# Shaping a minibinder against beta-carbonic anhydrase 1

A leucine, set among charged and polar side chains on a helix, marked the site studied here on beta-carbonic anhydrase 1 from Alphaproteobacteria. All structures and outcomes were computed, and none was tested by experiment.

Target sequence: MSNNSLLLERNDRFAETFSSADLPILPKLGTLVLTCIDARVDPAHVLGLELGDAVVLRNNGGRVTKSVINEIATLAFMVAKMAPDRDPDFHVVLMQHTQCGAQNFANPDFRDALRDKLGIDVSDYAITDQETDLLRDINRLRDAAEIPGHLTVSALLYDVKSGQVREIVPPRELARLREPPKNENTGG

Starting binder: GFTKKEQADIAYVEGRMERVLKTAVKEGESVATQKDLLETLIYSQTELNEDMKNYLLKQMDKMVAAAQ

A model of the two together, with the target as the first chain:
Amino acid sequence: MSNNSLLLERNDRFAETFSSADLPILPKLGTLVLTCIDARVDPAHVLGLELGDAVVLRNNGGRVTKSVINEIATLAFMVAKMAPDRDPDFHVVLMQHTQCGAQNFANPDFRDALRDKLGIDVSDYAITDQETDLLRDINRLRDAAEIPGHLTVSALLYDVKSGQVREIVPPRELARLREPPKNENTGG
Amino acid sequence: GFTKKEQADIAYVEGRMERVLKTAVKEGESVATQKDLLETLIYSQTELNEDMKNYLLKQMDKMVAAAQ
């Protein structure tokens, strides 16, 4: 029995009640979810996404890399060009999770071994602290000039032990994060 | 004064700010360079009114100075 036998059997059952032939190519929720490739962290299961709800990107560590920035910028450009009458609002959701394997990439000995053995630099995927790295990744999106300021970003943390998602950063427009803090006159 | 709910919300954010600074110390990074992340944390919180944000900005300066 091949590894594909189970997958194809499951797809047969999925197809029996399939009714989504007319889903539009653009996501119904105007949403992109970035998360880790960890098998325990499937956004469709964790966040209850239906077919057509969201674009999903996954990488080792669930980090905002240059490749992710390029994907987001490309998607934003395509939406603006291909659907100019559509509401331009688009939401980027960064979801980290507890017990992430990419925490090993924060260990210098592990990084050095990968570099020496395979010629691979995993620094951009490393997780040092999930909440801190979410803030770093928001700032990477804020600072990426190719990403339009009208997009929003939010940050979530999924606990693999409880199944609960916590909001770390509520949705914020990138343009608002790019503005300098207002200087209030407190001296009178 | 802050209400009991506002005090709890402030304390929660202060705990998250401390987590950012402890991570920086652990990784050998300058704590002064972390103000950008702390400002992102403070300005992103929807439950904070302007007085709470101003309080937390002052706390940020104190916490960074104490950790240097």
């Amino acid at each position: 029995m091949s590894n594909n036998s189970l997958l194809l059997e499951r797809n047969d059952r999925f197809a029996e009640t399939f009714s989504s032939a007319d889903l539009p190519i653009l996501p119904k929720l105007g949403t992109l979810v970035l998360t880790c490739i960890d098998a325990r962290v499937d956004p469709a299961h964790v966040l209850g996404l239906e077919l057509g709800d969201a674009v999903v990107l996954r990488n080792n560590g669930g980090r905002v890399t240059k490749s992710v920035i390029n994907e987001i910028a490309t998607l934003a450009f395509m939406v603006a060009k291909m659907a100019p009458d559509r509401d331009p609002d688009f939401h980027v959701v960064l979801m980290q999770h507890t017990q992430c394997g990419a925490q090993n990439f924060a260990n210098p000995d592990f990084r050095d071994a990968l570099r020496d053995k395979l010629g691979i630099d995993v620094s951009d995927y490393a997780i040092t602290d999930q909440e801190t790295d979410l803030l770093r990744d928001i700032n990477r999106l804020r600072d990426a000039a190719e990403i339009p300021g009208h997009l929003t970003v939010s940050a979530l943390l999924y606990d693999v032990k409880s199944g609960q998602v916590r909001e770390i950063v509520p949705p914020r427009e990138l343009a608002r994060l790019r503005e300098p803090p207002k200087n209030e006159n407190t001296g009178g | 004064g802050f209400t009991k709910k506002e005090q709890a919300d402030i304390a929660y954010v202060e705990g998250r700010m401390e987590r950012v600074l402890k991570t920086a110390v652990k990784e050998g990074e300058s704590v002064a360079t972390q103000k950008d992340l702390l400002e992102t944390l403070i300005y992103s919180q929807t439950e904070l009114n302007e007085d709470m944000k101003n309080y937390l900005l002052k706390q940020m300066d104190k916490m960074v100075a104490a950790a240097q």

The binder had 68 residues, so every higher residue number below belongs to the target. Its first two helices lay against the target helix bearing L135 and the nearby strand containing I168 and V169. Each variant was made from, and compared with, the best design so far, called the parent.

## 1. T23Q and T46P

Binder T23, in helix 1, rested against target D129 and T132, while loop residue T46 touched P170 and R172. Predicted affinity went up, and the variant became the parent. Q23 kept both partners and P46 kept P170. Elsewhere, V20 reached L135, and E27 gained a hydrogen bond to T128 and a salt bridge to R136, although R19 lost some packing. Helix 1 may have settled more favorably, but neither mutation could be credited alone.

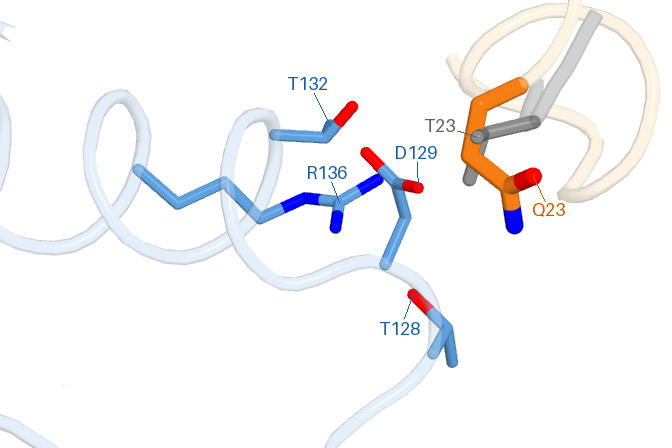
T23Q beside target T128, D129, T132 and R136, with the old side chain gray, the new one orange and target residues blue. Dashes in these pictures mark polar contacts in a single prediction; the text counts only contacts that most of the models share.

## 2. Y43D and S44F

In helix 2, Y43 lay against L177, P180 and P181, and S44 against V169. The pair was flagged for a large predicted affinity loss. No reliable binding pose emerged. Aspartate probably suited the nonpolar patch poorly, and phenylalanine may have crowded the space around serine.

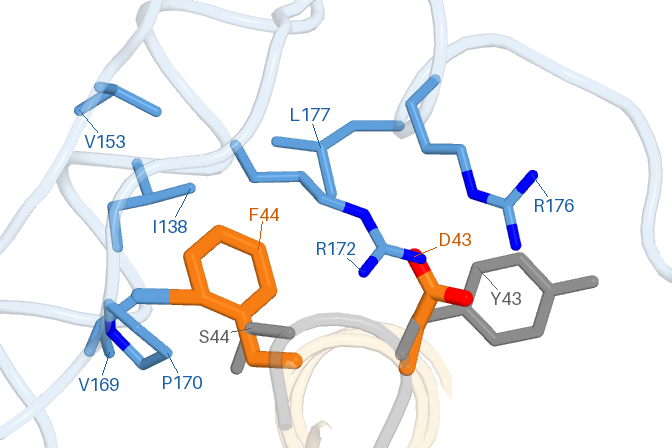
S44F and Y43D with target residues including I138, V169, R172 and L177.

## 3. L37Y and L57I

L37 in helix 2 contacted L135 and R136, and L57 in helix 3 contacted P181. These mutations were expected to lower affinity sharply. The binder could not be placed with confidence, perhaps because tyrosine was too bulky for the leucine's position against the target helix.

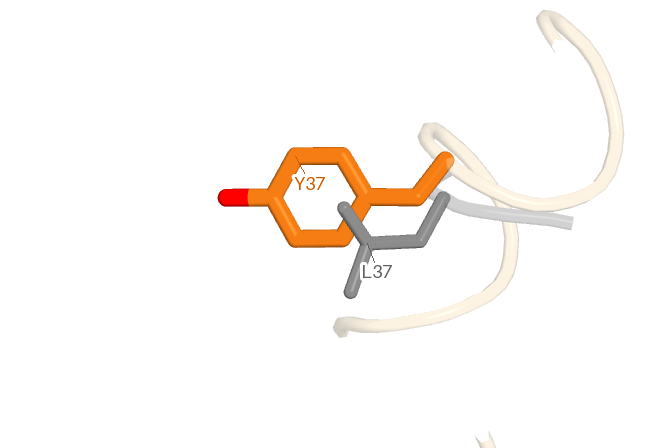
L37Y, with the parent superimposed on the variant's pose.

## 4. R16I and Q23M

In helix 1, R16 formed a salt bridge with E131 and a hydrogen bond to the I168 backbone, while Q23 touched D129 and T132. Predicted affinity fell steeply. I16 still touched both partners but could form neither polar bond, and M23 retained only D129. The pose shifted, separating V20 from L135 and E27 from T128. Losing arginine's directional bonds may have loosened the helix.

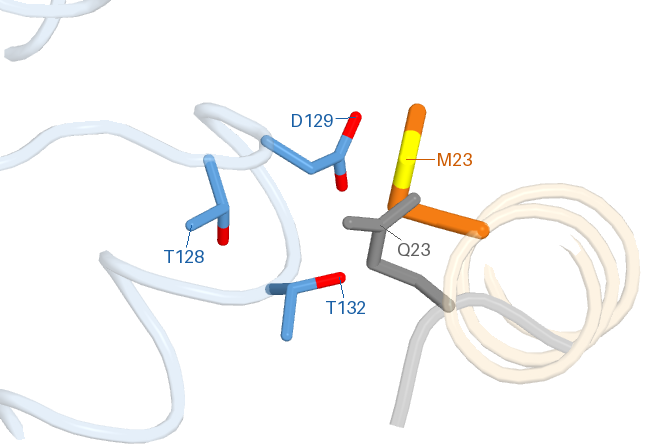
Q23M with target T128, D129 and T132.

## 5. A24T and E39Q

A24 in helix 1 grazed R136, and E39 in helix 2 had no consistent partner. The prediction flagged little change in affinity, and the parent was retained. T24 brushed T132 and R136, and Q39 brushed P181, contacts probably too marginal to matter.

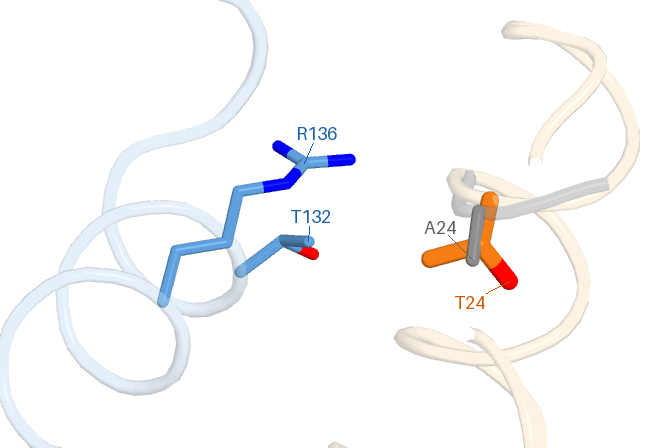
A24T with target T132 and R136.

## 6. E6Q and E50D

Neither E6 in helix 1 nor E50 in helix 3 made lasting contact with the target. The mutations were expected to raise affinity, and both were carried forward. Q6 remained uninvolved, but D50 lay against P181 and K182 and hydrogen-bonded to the K182 backbone. N54 also reached P181. This added hold on the target's tail offered a plausible explanation, though E50D was never tested alone.

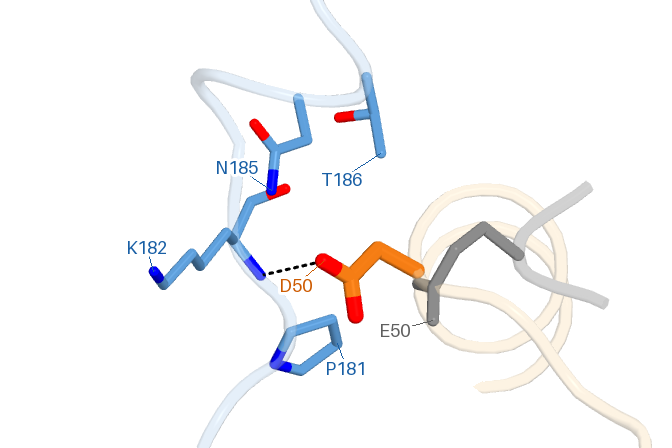
E50D with target P181, K182, N185 and T186.

## 7. T40Q and L57S

T40, in helix 2, sat against I138 and hydrogen-bonded to N139 and R142, while L57 touched P181. Predicted affinity dropped greatly, and the modelled complex was uncertain. The longer glutamine may have misplaced its polar group, and serine offered less nonpolar surface to the proline.

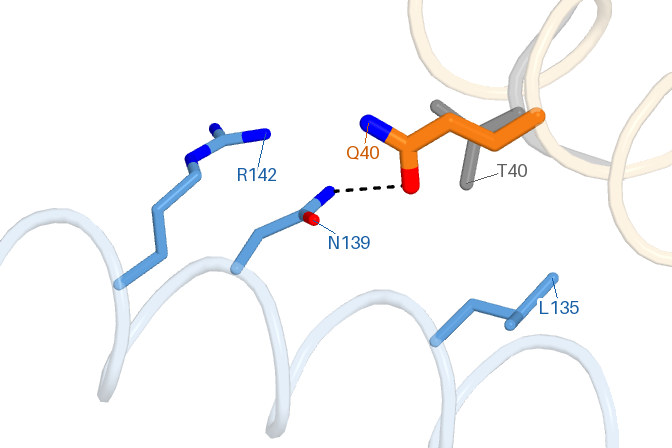
T40Q with target L135, N139 and R142, the parent superimposed on the variant's pose.

## 8. R16I and S44L

In this parent, R16 hydrogen-bonded to the I168 backbone and S44 touched V169. The variant was flagged for a severe loss of predicted affinity. It yielded no dependable pose. Both mutations echoed earlier setbacks, so the missing arginine, extra bulk at position 44, or both could have been responsible.

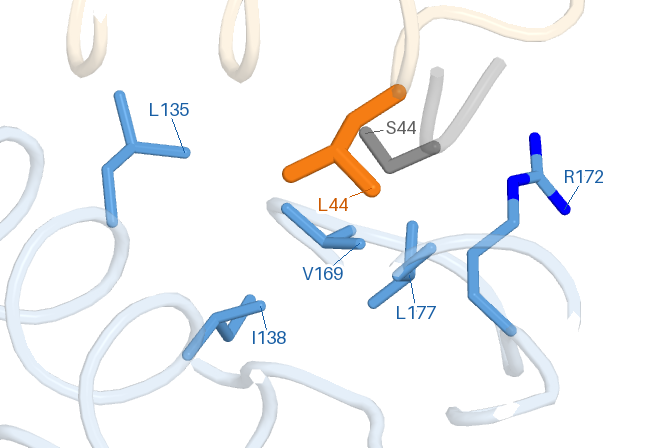
S44L with target L135, I138, V169, R172 and L177.

## 9. E27W and D36L

E27, in helix 1, hydrogen-bonded to T128 and paired with R136. D36, in helix 2, did likewise with N139 and R142, though it lay near the similarly charged D143. The mutations were expected to weaken binding greatly. No convincing arrangement was found, plausibly because hydrophobic side chains could not replace two salt bridges to target arginines.

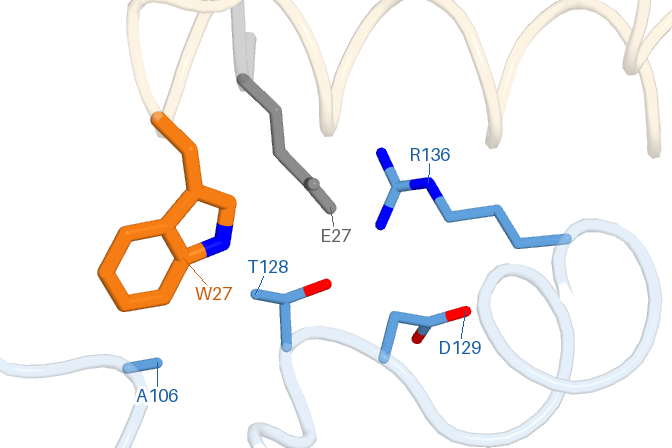
E27W with target A106, T128, D129 and R136.

## 10. E29R and D51G

Loop residue E29 formed a salt bridge with R136, and D51 in helix 3 just reached N185. Predicted affinity went down. R29 put positive charge beside R136, and the salt bridge from E27 also disappeared. Repulsion probably outweighed a new backbone hydrogen bond between G51 and E184, although glycine may also have weakened helix 3.

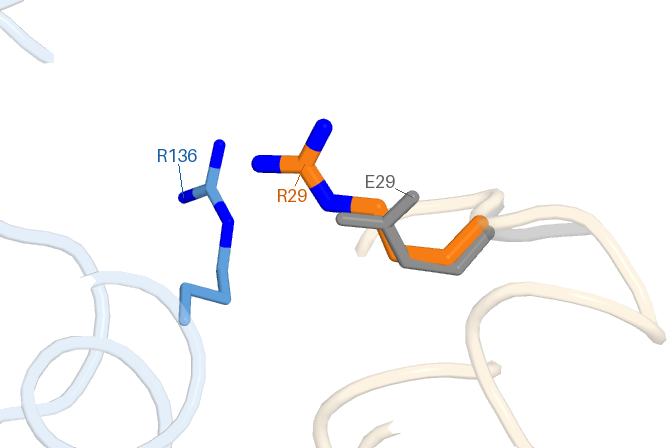
E29R with target R136.

## 11. E27Q and T40Q

E27 engaged T128 and R136, while T40 engaged I138, N139 and R142. The prediction flagged a large affinity loss. The binder's position was too uncertain to assign contacts. Neutral glutamine could not reproduce the salt bridge at position 27, and its length may again have been awkward at position 40.

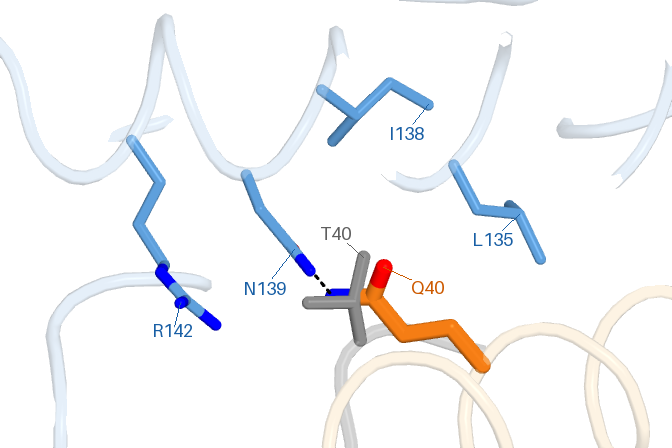
T40Q with target L135, I138, N139 and R142.

## 12. D36S and L41K

D36 bonded to N139 and R142, and L41, also in helix 2, rested on L135. These mutations were expected to reduce affinity drastically. No trustworthy pose remained. Serine lacked the charge to pair with R142, and burying lysine against L135 would probably have been costly.

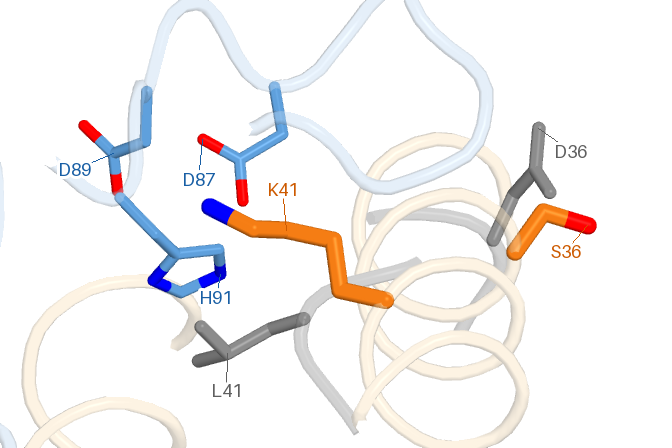
L41K and D36S with target D87, D89 and H91, the parent superimposed on the variant's pose.

## 13. Q23H and Y43N

Q23 touched D129 and T132, while Y43 now spread across L177, R178, E179 and P181. Predicted affinity fell far below the parent's. H23 kept both partners and hydrogen-bonded to T128, but E27 lost T128 and V20 lost L135. N43 made only a backbone hydrogen bond to R172. Histidine may have displaced a useful neighbor, while asparagine lacked tyrosine's broad packing surface.

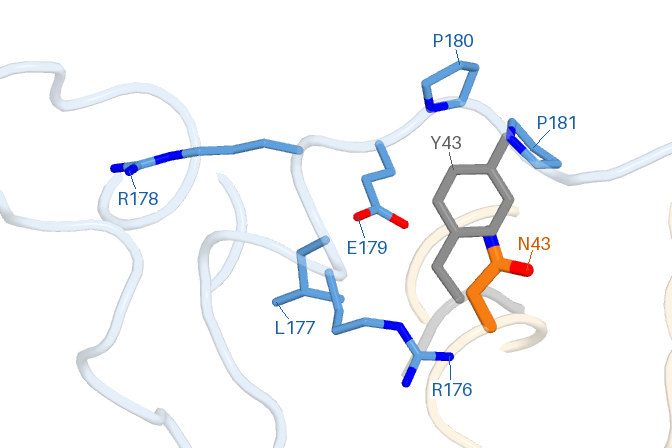
Y43N with target residues R176 through P181.

## 14. A24L and K53I

A24 had no stable contact in this parent, and K53 in helix 3 lay against P181. The pair was flagged for a predicted affinity gain and carried forward. L24 packed against T132, whereas I53 only skimmed P181. R16, T40 and Y43 gained packing with I168, N139 and P180, respectively, though Y43 left L177. Leucine may have filled space that alanine and threonine could not, but its effect was not separated from that of K53I.

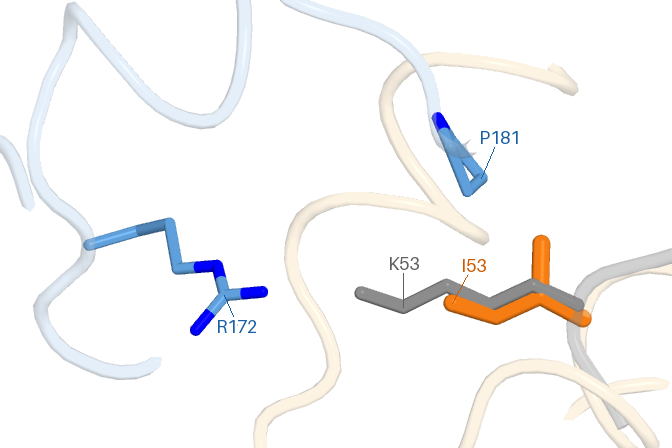
K53I with target R172 and P181.

## 15. T40Q and Y43T

T40 packed against I138 and N139 and hydrogen-bonded to N139 and R142. Y43 touched P180 and made a backbone hydrogen bond to R172. The mutations were expected to lower affinity substantially. Q40 kept I138 and the N139 hydrogen bond but lost R142, while T43 kept the backbone bond and lost P180. Every variant containing T40Q fared much worse, suggesting that compact threonine fitted better, although each carried a second mutation.

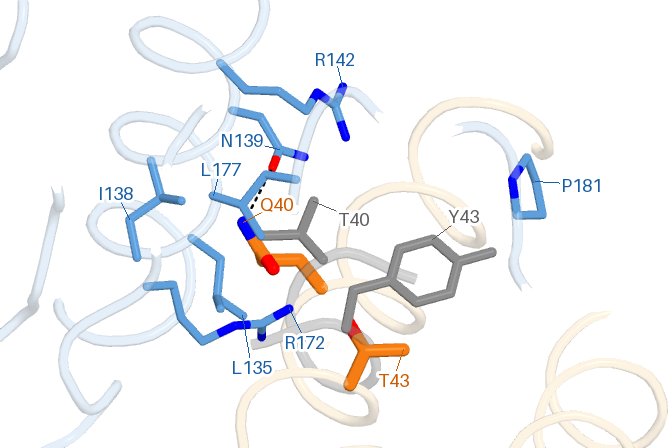
T40Q and Y43T with target residues including I138, N139, R142, R172 and P181.

## The resulting design

Variant 14 was the best overall, carrying E6Q, T23Q, A24L, T46P, E50D and K53I. Its predicted binding was far better than the starting binder's, and its interface was modelled with confidence.

Final binder: GFTKKQQADIAYVEGRMERVLKQLVKEGESVATQKDLLETLIYSQPELNDDMINYLLKQMDKMVAAAQ

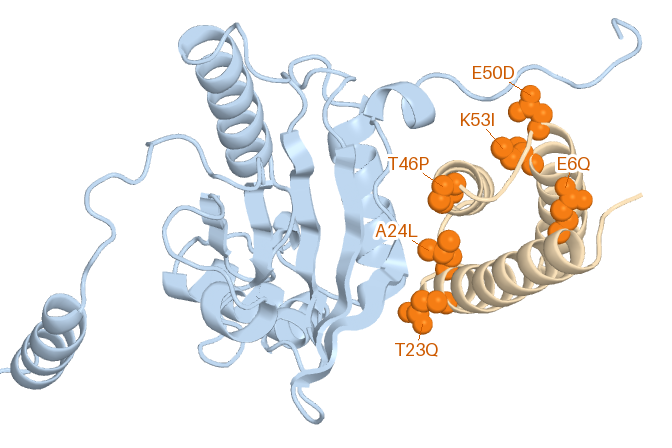
The final complex, with the target pale blue, the binder pale orange and side chains that differ from the start as orange spheres.

## What the target wanted

The predictions favored a nonpolar center bordered by complementary charges. Binder V20, L37 and L41 covered target L135, with Q23 and L24 against T132. Acidic E27 and E29 faced R136, and D36 faced R142. Basic R16 and R19 paired with E131, and R16 also bonded to the I168 backbone. Compact, polar T40 joined I138, N139 and R142, while Y43 and P46 laid their rings against target prolines. D50 arrived with an improvement, but its contacts did not persist in the final model.

Because mutations came in pairs, the lessons for single positions remained inferences. The predictions disfavored removing or reversing the acidic charges facing target arginines, replacing R16 with isoleucine, and bringing tyrosine or lysine to the leucine positions against L135. They also favored keeping threonine over glutamine at binder position 40, an aromatic ring over a small polar group at 43, and a small side chain over a bulky one at 44.